The binder, a nanobody, covers a surface of Immunity protein 50, from a gammaproteobacterial polymorphic toxin system, made of a short helix near the N-terminus and neighbouring loops rich in acidic side chains. Nothing here is measured in a lab: both the structures and the effect of each change are computed.

Target: MHQFPEDYELVGFFEVEPQVLDADVPWAYNELTFNASSSNGSLTTKMVTGSELINICWYQDGNEVLHIDLKGVLSLVVGSPTNEYEINTLVISFRDKSVSKLFVKLRPYISVRWGYSDQQ

Starting binder: QVQLVESGGGSAQPGGSLRLSCAVSGSLDGLKVMGWFRQAPGKQRELVARIIAGDGRINYADSVKGRFTISRDNGWNTVYLQSNSLKPEDSAVYYCNVVKASGNEYDNPFYWGQGTQVTVSS

Structure prediction before any mutation:
């Protein structure tokens, strides 16, 4: 990926440690699984970061209500006071510039925003 | 090397309070984050609270906001967690955590204490 957050930034966003495929490999080149909870369900995010793949699954009451498989992920950013993105937001950008950025929040509740927008 | 030793765990009634302490020794060169995590049986270790060294900003997990307070001494040699209004779901092993910058890309070492048990009766 062109841009990848610090490991502690990801932990701050998901509020959990990930399961890591290989503990001896940096997260930017690893397979990570974050199992996060919020008021409106749980979100499982799997990143195969060296392959630019992200899978996102949202569960409510044990049911999968959203399943997204992303490829060609160019950049991954956690919003902060020092960048252009809203804090507490995970921003996913793609190699294909025709694909809009995907925005994920976990607090106060899980929300996922993706699609056509005048604000990129 | 960084060494972390937690103390102050124990049993509490619902609505009670505990104050956790973490003694920090060793080099803090490159300190990024100091904080508290917890792990209940069968669950992933989850963030409770942290202090970001660069600007002093504090983050709390949503589940503890308004009930828990993190603090530290001026030298970063002790970090505290004041845990008020305790609930049975707060029962876990609590770990002190330090994250330091490494010289290697995005590979920042996470340092952990041995943990201290907090048990809140149901």
């Amino acid at each position: 990926m062109h841009q990848f957050p610090e490991d502690y930034e990801l932990v701050g966003f998901f509020e959990v440690e990930p399961q890591v495929l290989d503990a001896d490999v940096p997260w930017a080149y690893n397979e990570l699984t974050f199992n996060a909870s919020s008021s409106n369900g749980s979100l499982t995010t799997k990143m195969v970061t060296g392959s630019e793949l992200i899978n996102i699954c949202w569960y409510q009451d044990g049911n999968e209500v959203l399943h997204i498989d992303l490829k060609g992920v160019l950049s991954l950013v956690v919003g902060s006071p020092t960048n252009e993105y809203e804090i507490n937001t995970l921003v996913i950008s793609f190699r294909d510039k025709s694909v809009s950025k995907l925005f994920v929040k976990l607090r106060p509740y899980i929300s996922v925003r993706w699609g056509y927008s005048d604000q990129q | 090397q960084v060494q972390l030793v937690e103390s102050g765990g124990g049993s509490a009634q619902p609505g009670g309070s505990l104050r956790l302490s973490c003694a920090v020794s060793g080099s803090l060169d490159g300190l990024k984050v100091m904080g508290w995590f917890r792990q209940a049986p069968g669950k992933q270790r989850e963030l409770v609270a942290r202090i970001i060294a660069g600007d002093g900003r504090i983050n709390y997990a949503d589940s503890v906001k308004g009930r828990f307070t993190i603090s530290r001494d001026n030298g970063w040699n002790t970090v505290y967690l004041q845990s008020n209004s305790l609930k049975p779901e707060d029962s876990a092993v609590y770990y002190c955590n330090v994250v330091k910058a490494s010289g290697n890309e995005y590979d920042n070492p996470f340092y952990w204490g041995q943990g201290t048990q907090v048990t809140v009766s149901s």

Numbering is sequential along each chain, not by an antibody scheme. Initially, the binder's CDR loops gather around target D7 and Y8, while its framework lies along target E15 and E17. Each design makes one change to the baseline, the best binder up to that point, and replaces it only if predicted affinity rises.

The first design makes the change E105R in CDR3, where the glutamate only grazes target Y29. The result is a large predicted loss, with no reliable pose. So faint an original contact does not explain the effect.

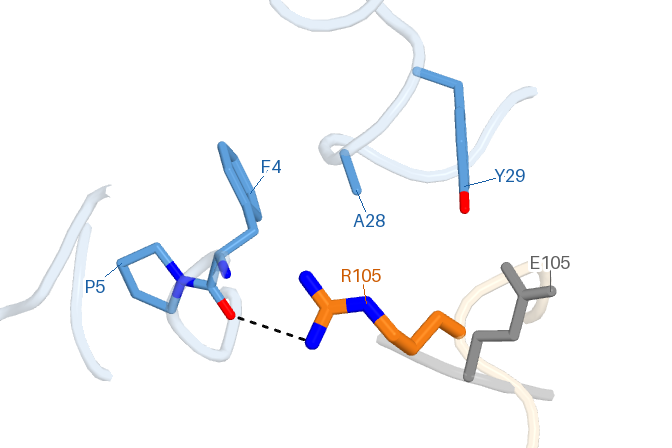
E105R near target F4, P5, A28 and Y29, with the old side chain gray, the new one orange and target residues blue. Dashes in these pictures mark polar contacts in a single prediction; some don't hold up in repeat predictions, and the text doesn't count them.

R50K changes a CDR2 arginine that hydrogen bonds to the backbone of target Y8. Predicted affinity is much lower, and the binder cannot be placed with confidence. Lysine keeps the charge, so the bond probably needs arginine's reach and guanidinium group.

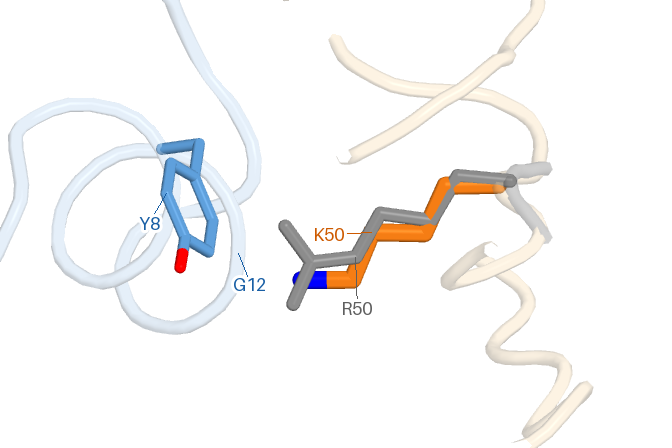
R50K laid onto the baseline pose, with target Y8 and G12.

S102K replaces a CDR3 serine that has no steady contact with the target. This gives a large predicted gain and becomes the baseline. The lysine forms a salt bridge with target D7, while binder P109 gains packing on D7 and binder F110 on target W27. A long, positive side chain likely suits this acidic patch and helps seat the loop.

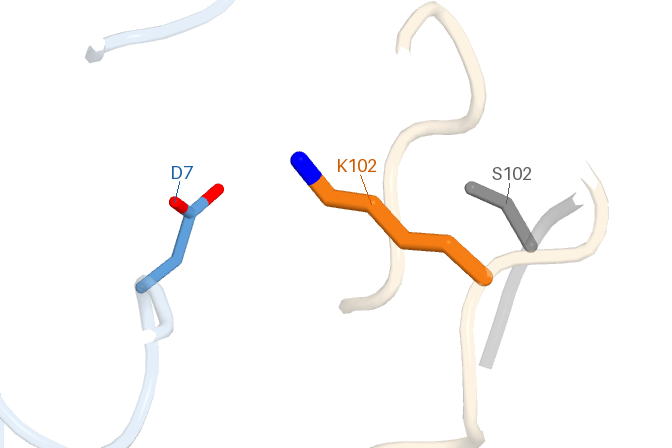
S102K beside target D7.

In CDR3, Y106N replaces a tyrosine that rests on target P26. Predicted affinity falls sharply, and no dependable pose emerges. Aromatic rings stack well on proline, an interaction that a small amide probably cannot replace.

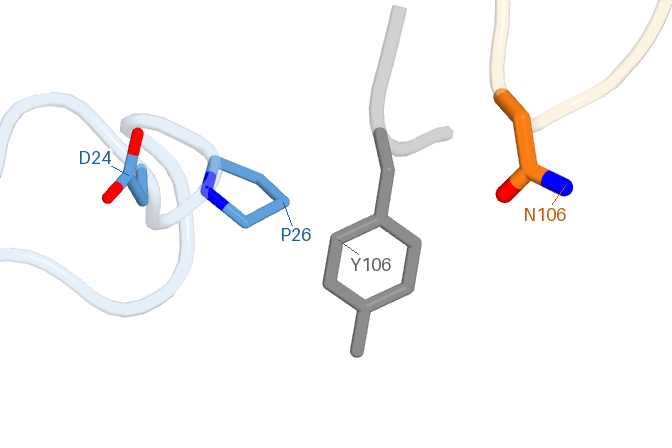
Y106N laid onto the baseline pose, with target D24 and P26.

F110M alters the CDR3 phenylalanine lying against target D7, Y8, V11 and W27. The outcome is a predicted loss. Methionine touches only D7, and binder K102 and P109 both lose their contacts with that residue. A flexible chain may support this part of the loop less well than a flat ring.

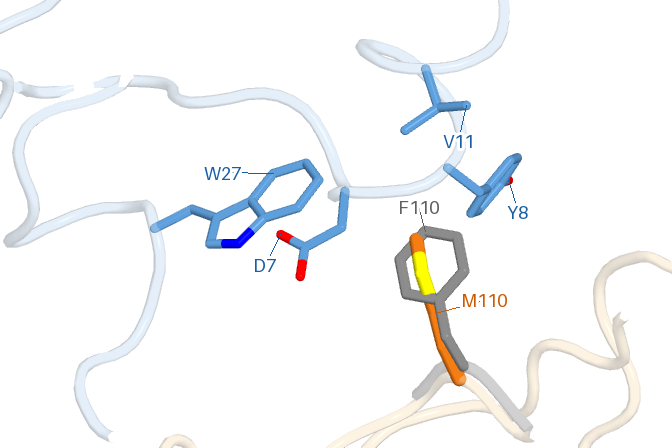
F110M among target D7, Y8, V11 and W27.

E105F changes the CDR3 glutamate, which in this baseline brushes target P26 and Y29. Predicted affinity is lower. The phenylalanine does pack on both residues, so the contacts alone do not account for the decline.

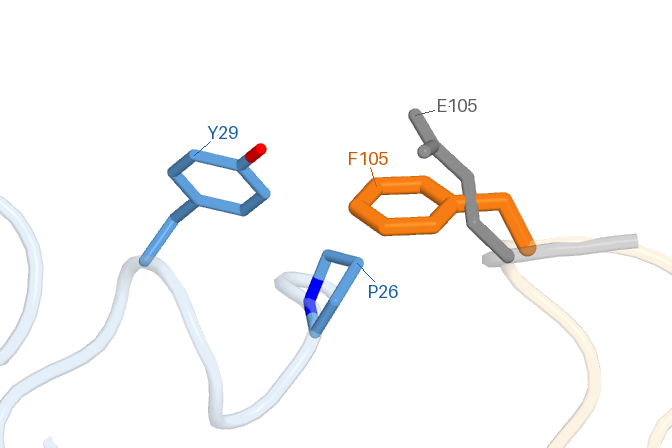
E105F beside target P26 and Y29.

R57K substitutes a CDR2 arginine that leans on target P81. A large predicted loss follows, leaving the pose uncertain. Charge is again preserved, which suggests that arginine's length or flat end matters for packing against the proline.

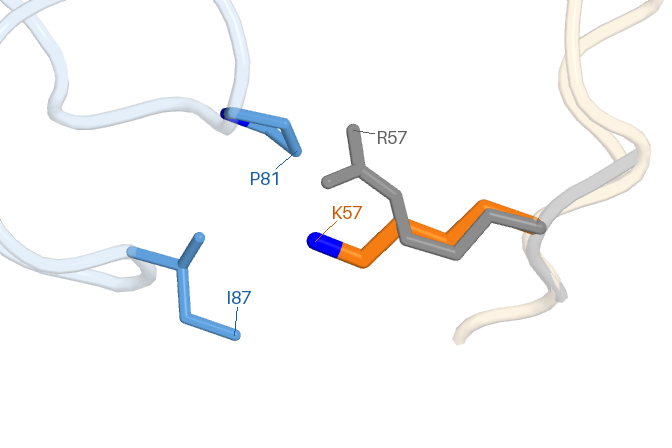
R57K laid onto the baseline pose, with target P81 and I87.

Y106L puts leucine in place of the tyrosine on target P26. Predicted affinity is far lower. Leucine still touches the proline, but binder W112 in the framework loses its packing on target E17. Taken with the asparagine variant, this suggests that the site needs tyrosine's size or ring, beyond simple hydrophobic contact.

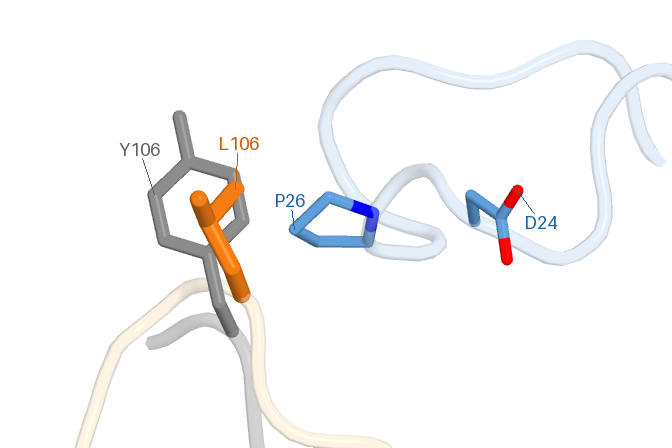
Y106L beside target D24 and P26.

F110H exchanges the phenylalanine that contacts target D7, Y8, V11 and W27 for histidine. The change yields a predicted gain and joins S102K in the baseline. Histidine gives up that packing for a hydrogen bond to D7. Binder K102 moves its salt bridge from D7 to target E6, and binder F37 gains packing on target E17. Meanwhile, binder P109 leaves D7, and binder D107 comes close to its like charge. Unlike methionine, histidine keeps a flat ring and offers a hydrogen-bond donor, which may suit the acidic end of the helix.

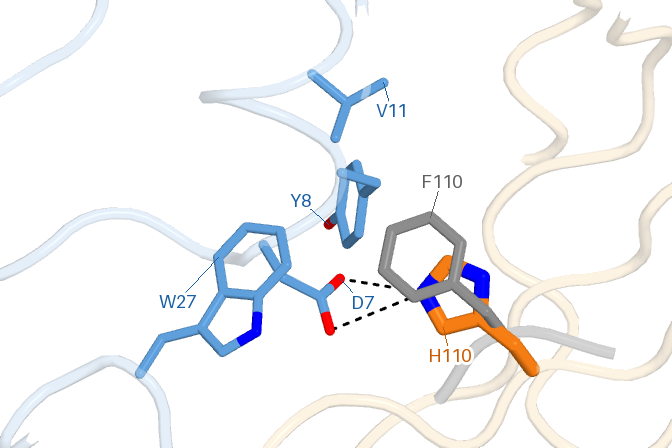
F110H among target D7, Y8, V11 and W27.

D107P removes a CDR3 aspartate that sits near the like-charged target D7, packs on target P26 and W27, and hydrogen bonds to the W27 backbone. Predicted affinity drops. Proline packs on D7 and W27, and binder Y106 gains contacts with target P5, E6 and W27. However, the bond to W27 disappears, as do binder K102's salt bridge and some packing by binder Q44 and N108. The aspartate's hydrogen bond may be worth more than relief from repulsion.

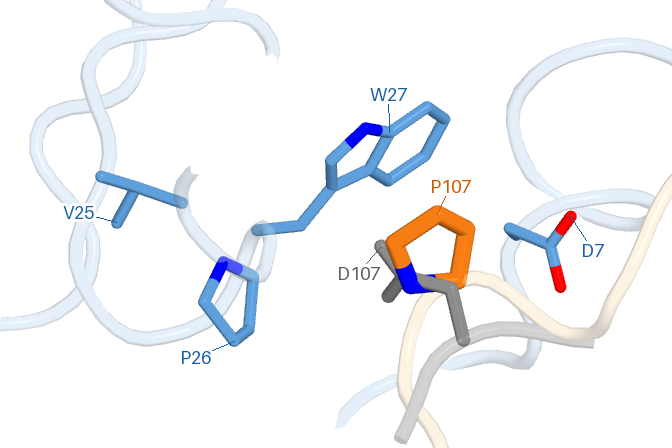
D107P with target D7, V25, P26 and W27.

E105G strips the side chain from the CDR3 glutamate, which now has no steady target contact. This is a predicted loss. Glycine makes no lasting contact either. Since arginine and phenylalanine also fare worse, glutamate may help shape the loop, although the contacts cannot show this.

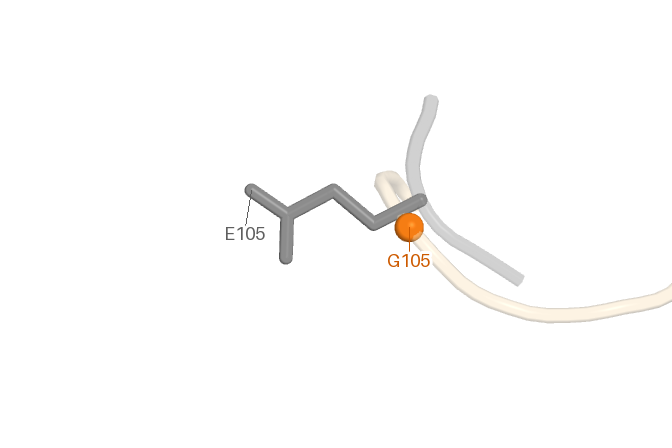
E105G, with no target residue close enough to be drawn.

R50N replaces the arginine bonded to the backbone of target Y8 with a shorter, neutral residue. The predicted loss is large. Asparagine finds no stable partner, the pose shifts, and binder Q44 loses contacts with target V16, Q19 and N35. Together with the lysine result, this points to arginine as an anchor for the binder's orientation.

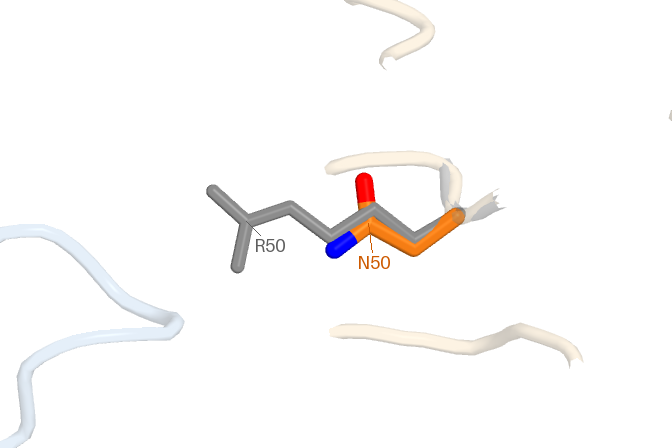
R50N with the earlier binder laid onto the new pose and no target residue close enough to be drawn.

D107E lengthens by one carbon the aspartate that contacts target P26 and W27 and lies near target D7. Predicted affinity is lower. Glutamate holds no steady contact; binder K102 loses its salt bridge, and binder F37 and Q44 lose some packing. New hydrogen bonds from binder Q44 to the backbone of target T33 and N35, and from binder E105 to target Y29, evidently do not compensate. As with proline, the bond to W27 is gone, suggesting that aspartate's exact geometry matters.

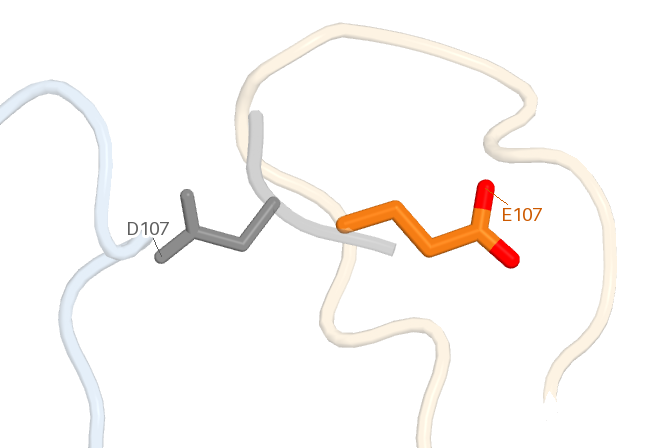
D107E with the earlier binder laid onto the new pose and no target residue close enough to be drawn.

In CDR1, K32R changes a lysine that packs on target Y8. Predicted affinity declines steeply, with no trustworthy placement of the binder. The bulkier guanidinium group may not fit where lysine's slender chain lies against the ring.

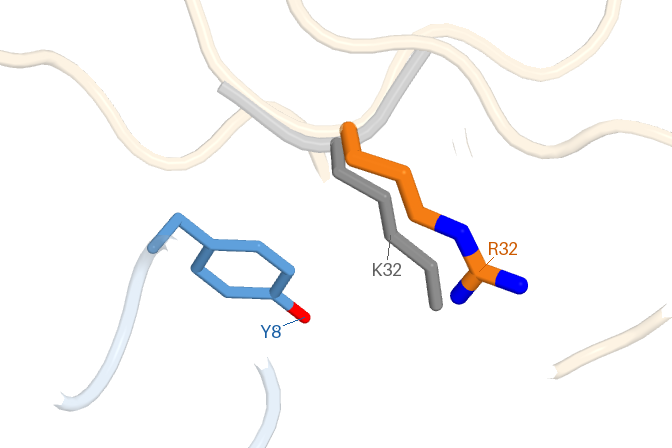
K32R laid onto the baseline pose, with target Y8.

N108I replaces a CDR3 asparagine that hydrogen bonds to target E6, bonds through its own backbone to target D7, and packs on D7 and Y8. The design shows a large predicted loss and lacks a reliable pose. Isoleucine's side chain cannot hydrogen bond, and its branching may distort the loop.

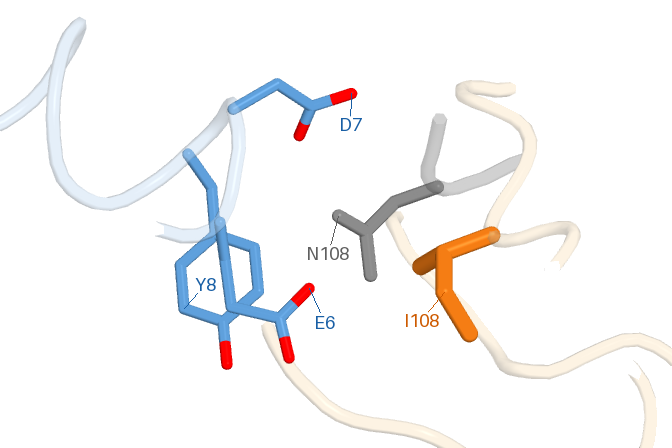
N108I laid onto the baseline pose, with target E6, D7 and Y8.

K32V puts a short, branched residue in place of the lysine on target Y8. Here predicted affinity is much lower and the pose is unresolved. Valine lacks both reach and charge; with the arginine result, this implies a need for a long but slim side chain.

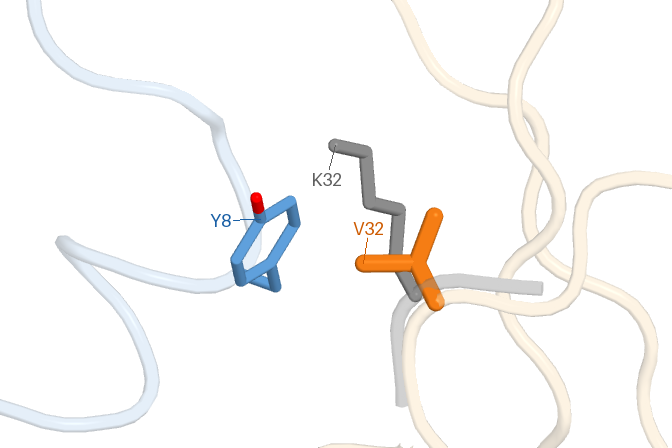
K32V laid onto the baseline pose, with target Y8.

N108R introduces arginine for the asparagine that engages target E6, D7 and Y8. The change brings a large predicted loss. Arginine forms a salt bridge with D7, and binder I52 gains packing on Y8, while binder D107 moves away from D7. But asparagine's hydrogen bonds vanish, along with binder K102's bridge to E6 and binder Q44's packing on target Q19. With the isoleucine result, this suggests that a compact polar residue fits best.

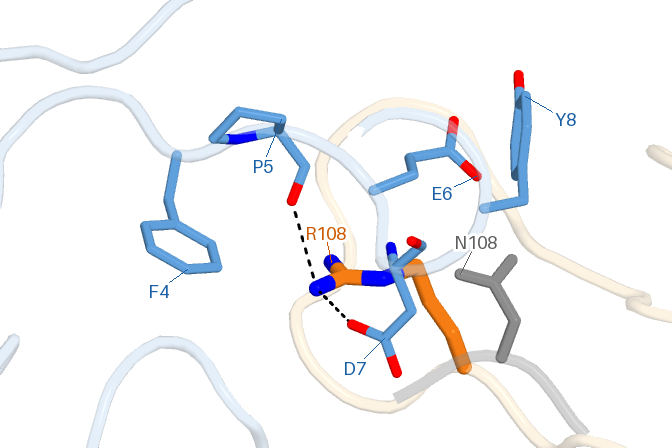
N108R with target F4, P5, E6, D7 and Y8.

The best design overall carries S102K and F110H. Its predicted affinity is far higher than that of the starting binder, and its modelled interface is confident.

Final binder: QVQLVESGGGSAQPGGSLRLSCAVSGSLDGLKVMGWFRQAPGKQRELVARIIAGDGRINYADSVKGRFTISRDNGWNTVYLQSNSLKPEDSAVYYCNVVKAKGNEYDNPHYWGQGTQVTVSS

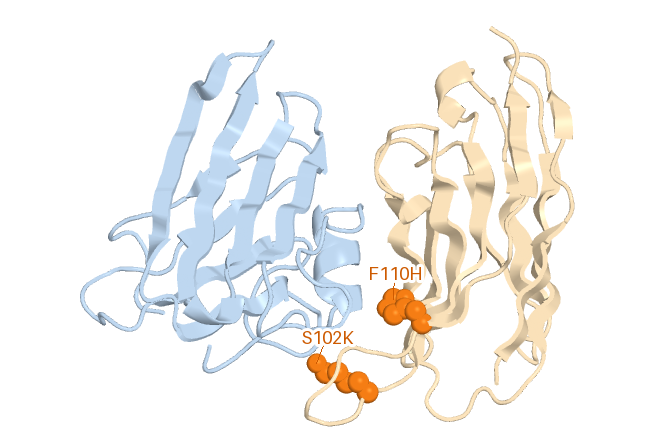
The final complex, with the target pale blue, the binder pale orange and the changed side chains as orange spheres.

The predictions favor a binder that meets target E6 and D7 with well-placed donors: lysine at binder position 102, asparagine at 108 and histidine at 110. Around target Y8, they favor lysine at binder position 32 and arginine at 50. Target P26 and W27 are best served by binder Y106 and D107, and target P81 by binder R57. Binder E105 is preferred for unclear reasons. Framework residues F37, Q44, R45, E46, L47, D62 and W112 hold the target stretch from E15 to E17, although no design tests them.

The predictions disfavor swaps that keep the charge but alter the shape at binder positions 32, 50, 57 and 107, as well as smaller, nonaromatic residues at 106 and methionine at 110. They also discourage adding positive charge indiscriminately: on this acidic surface, it helps where it adds a salt bridge from an unused position, but not where it displaces existing hydrogen bonds.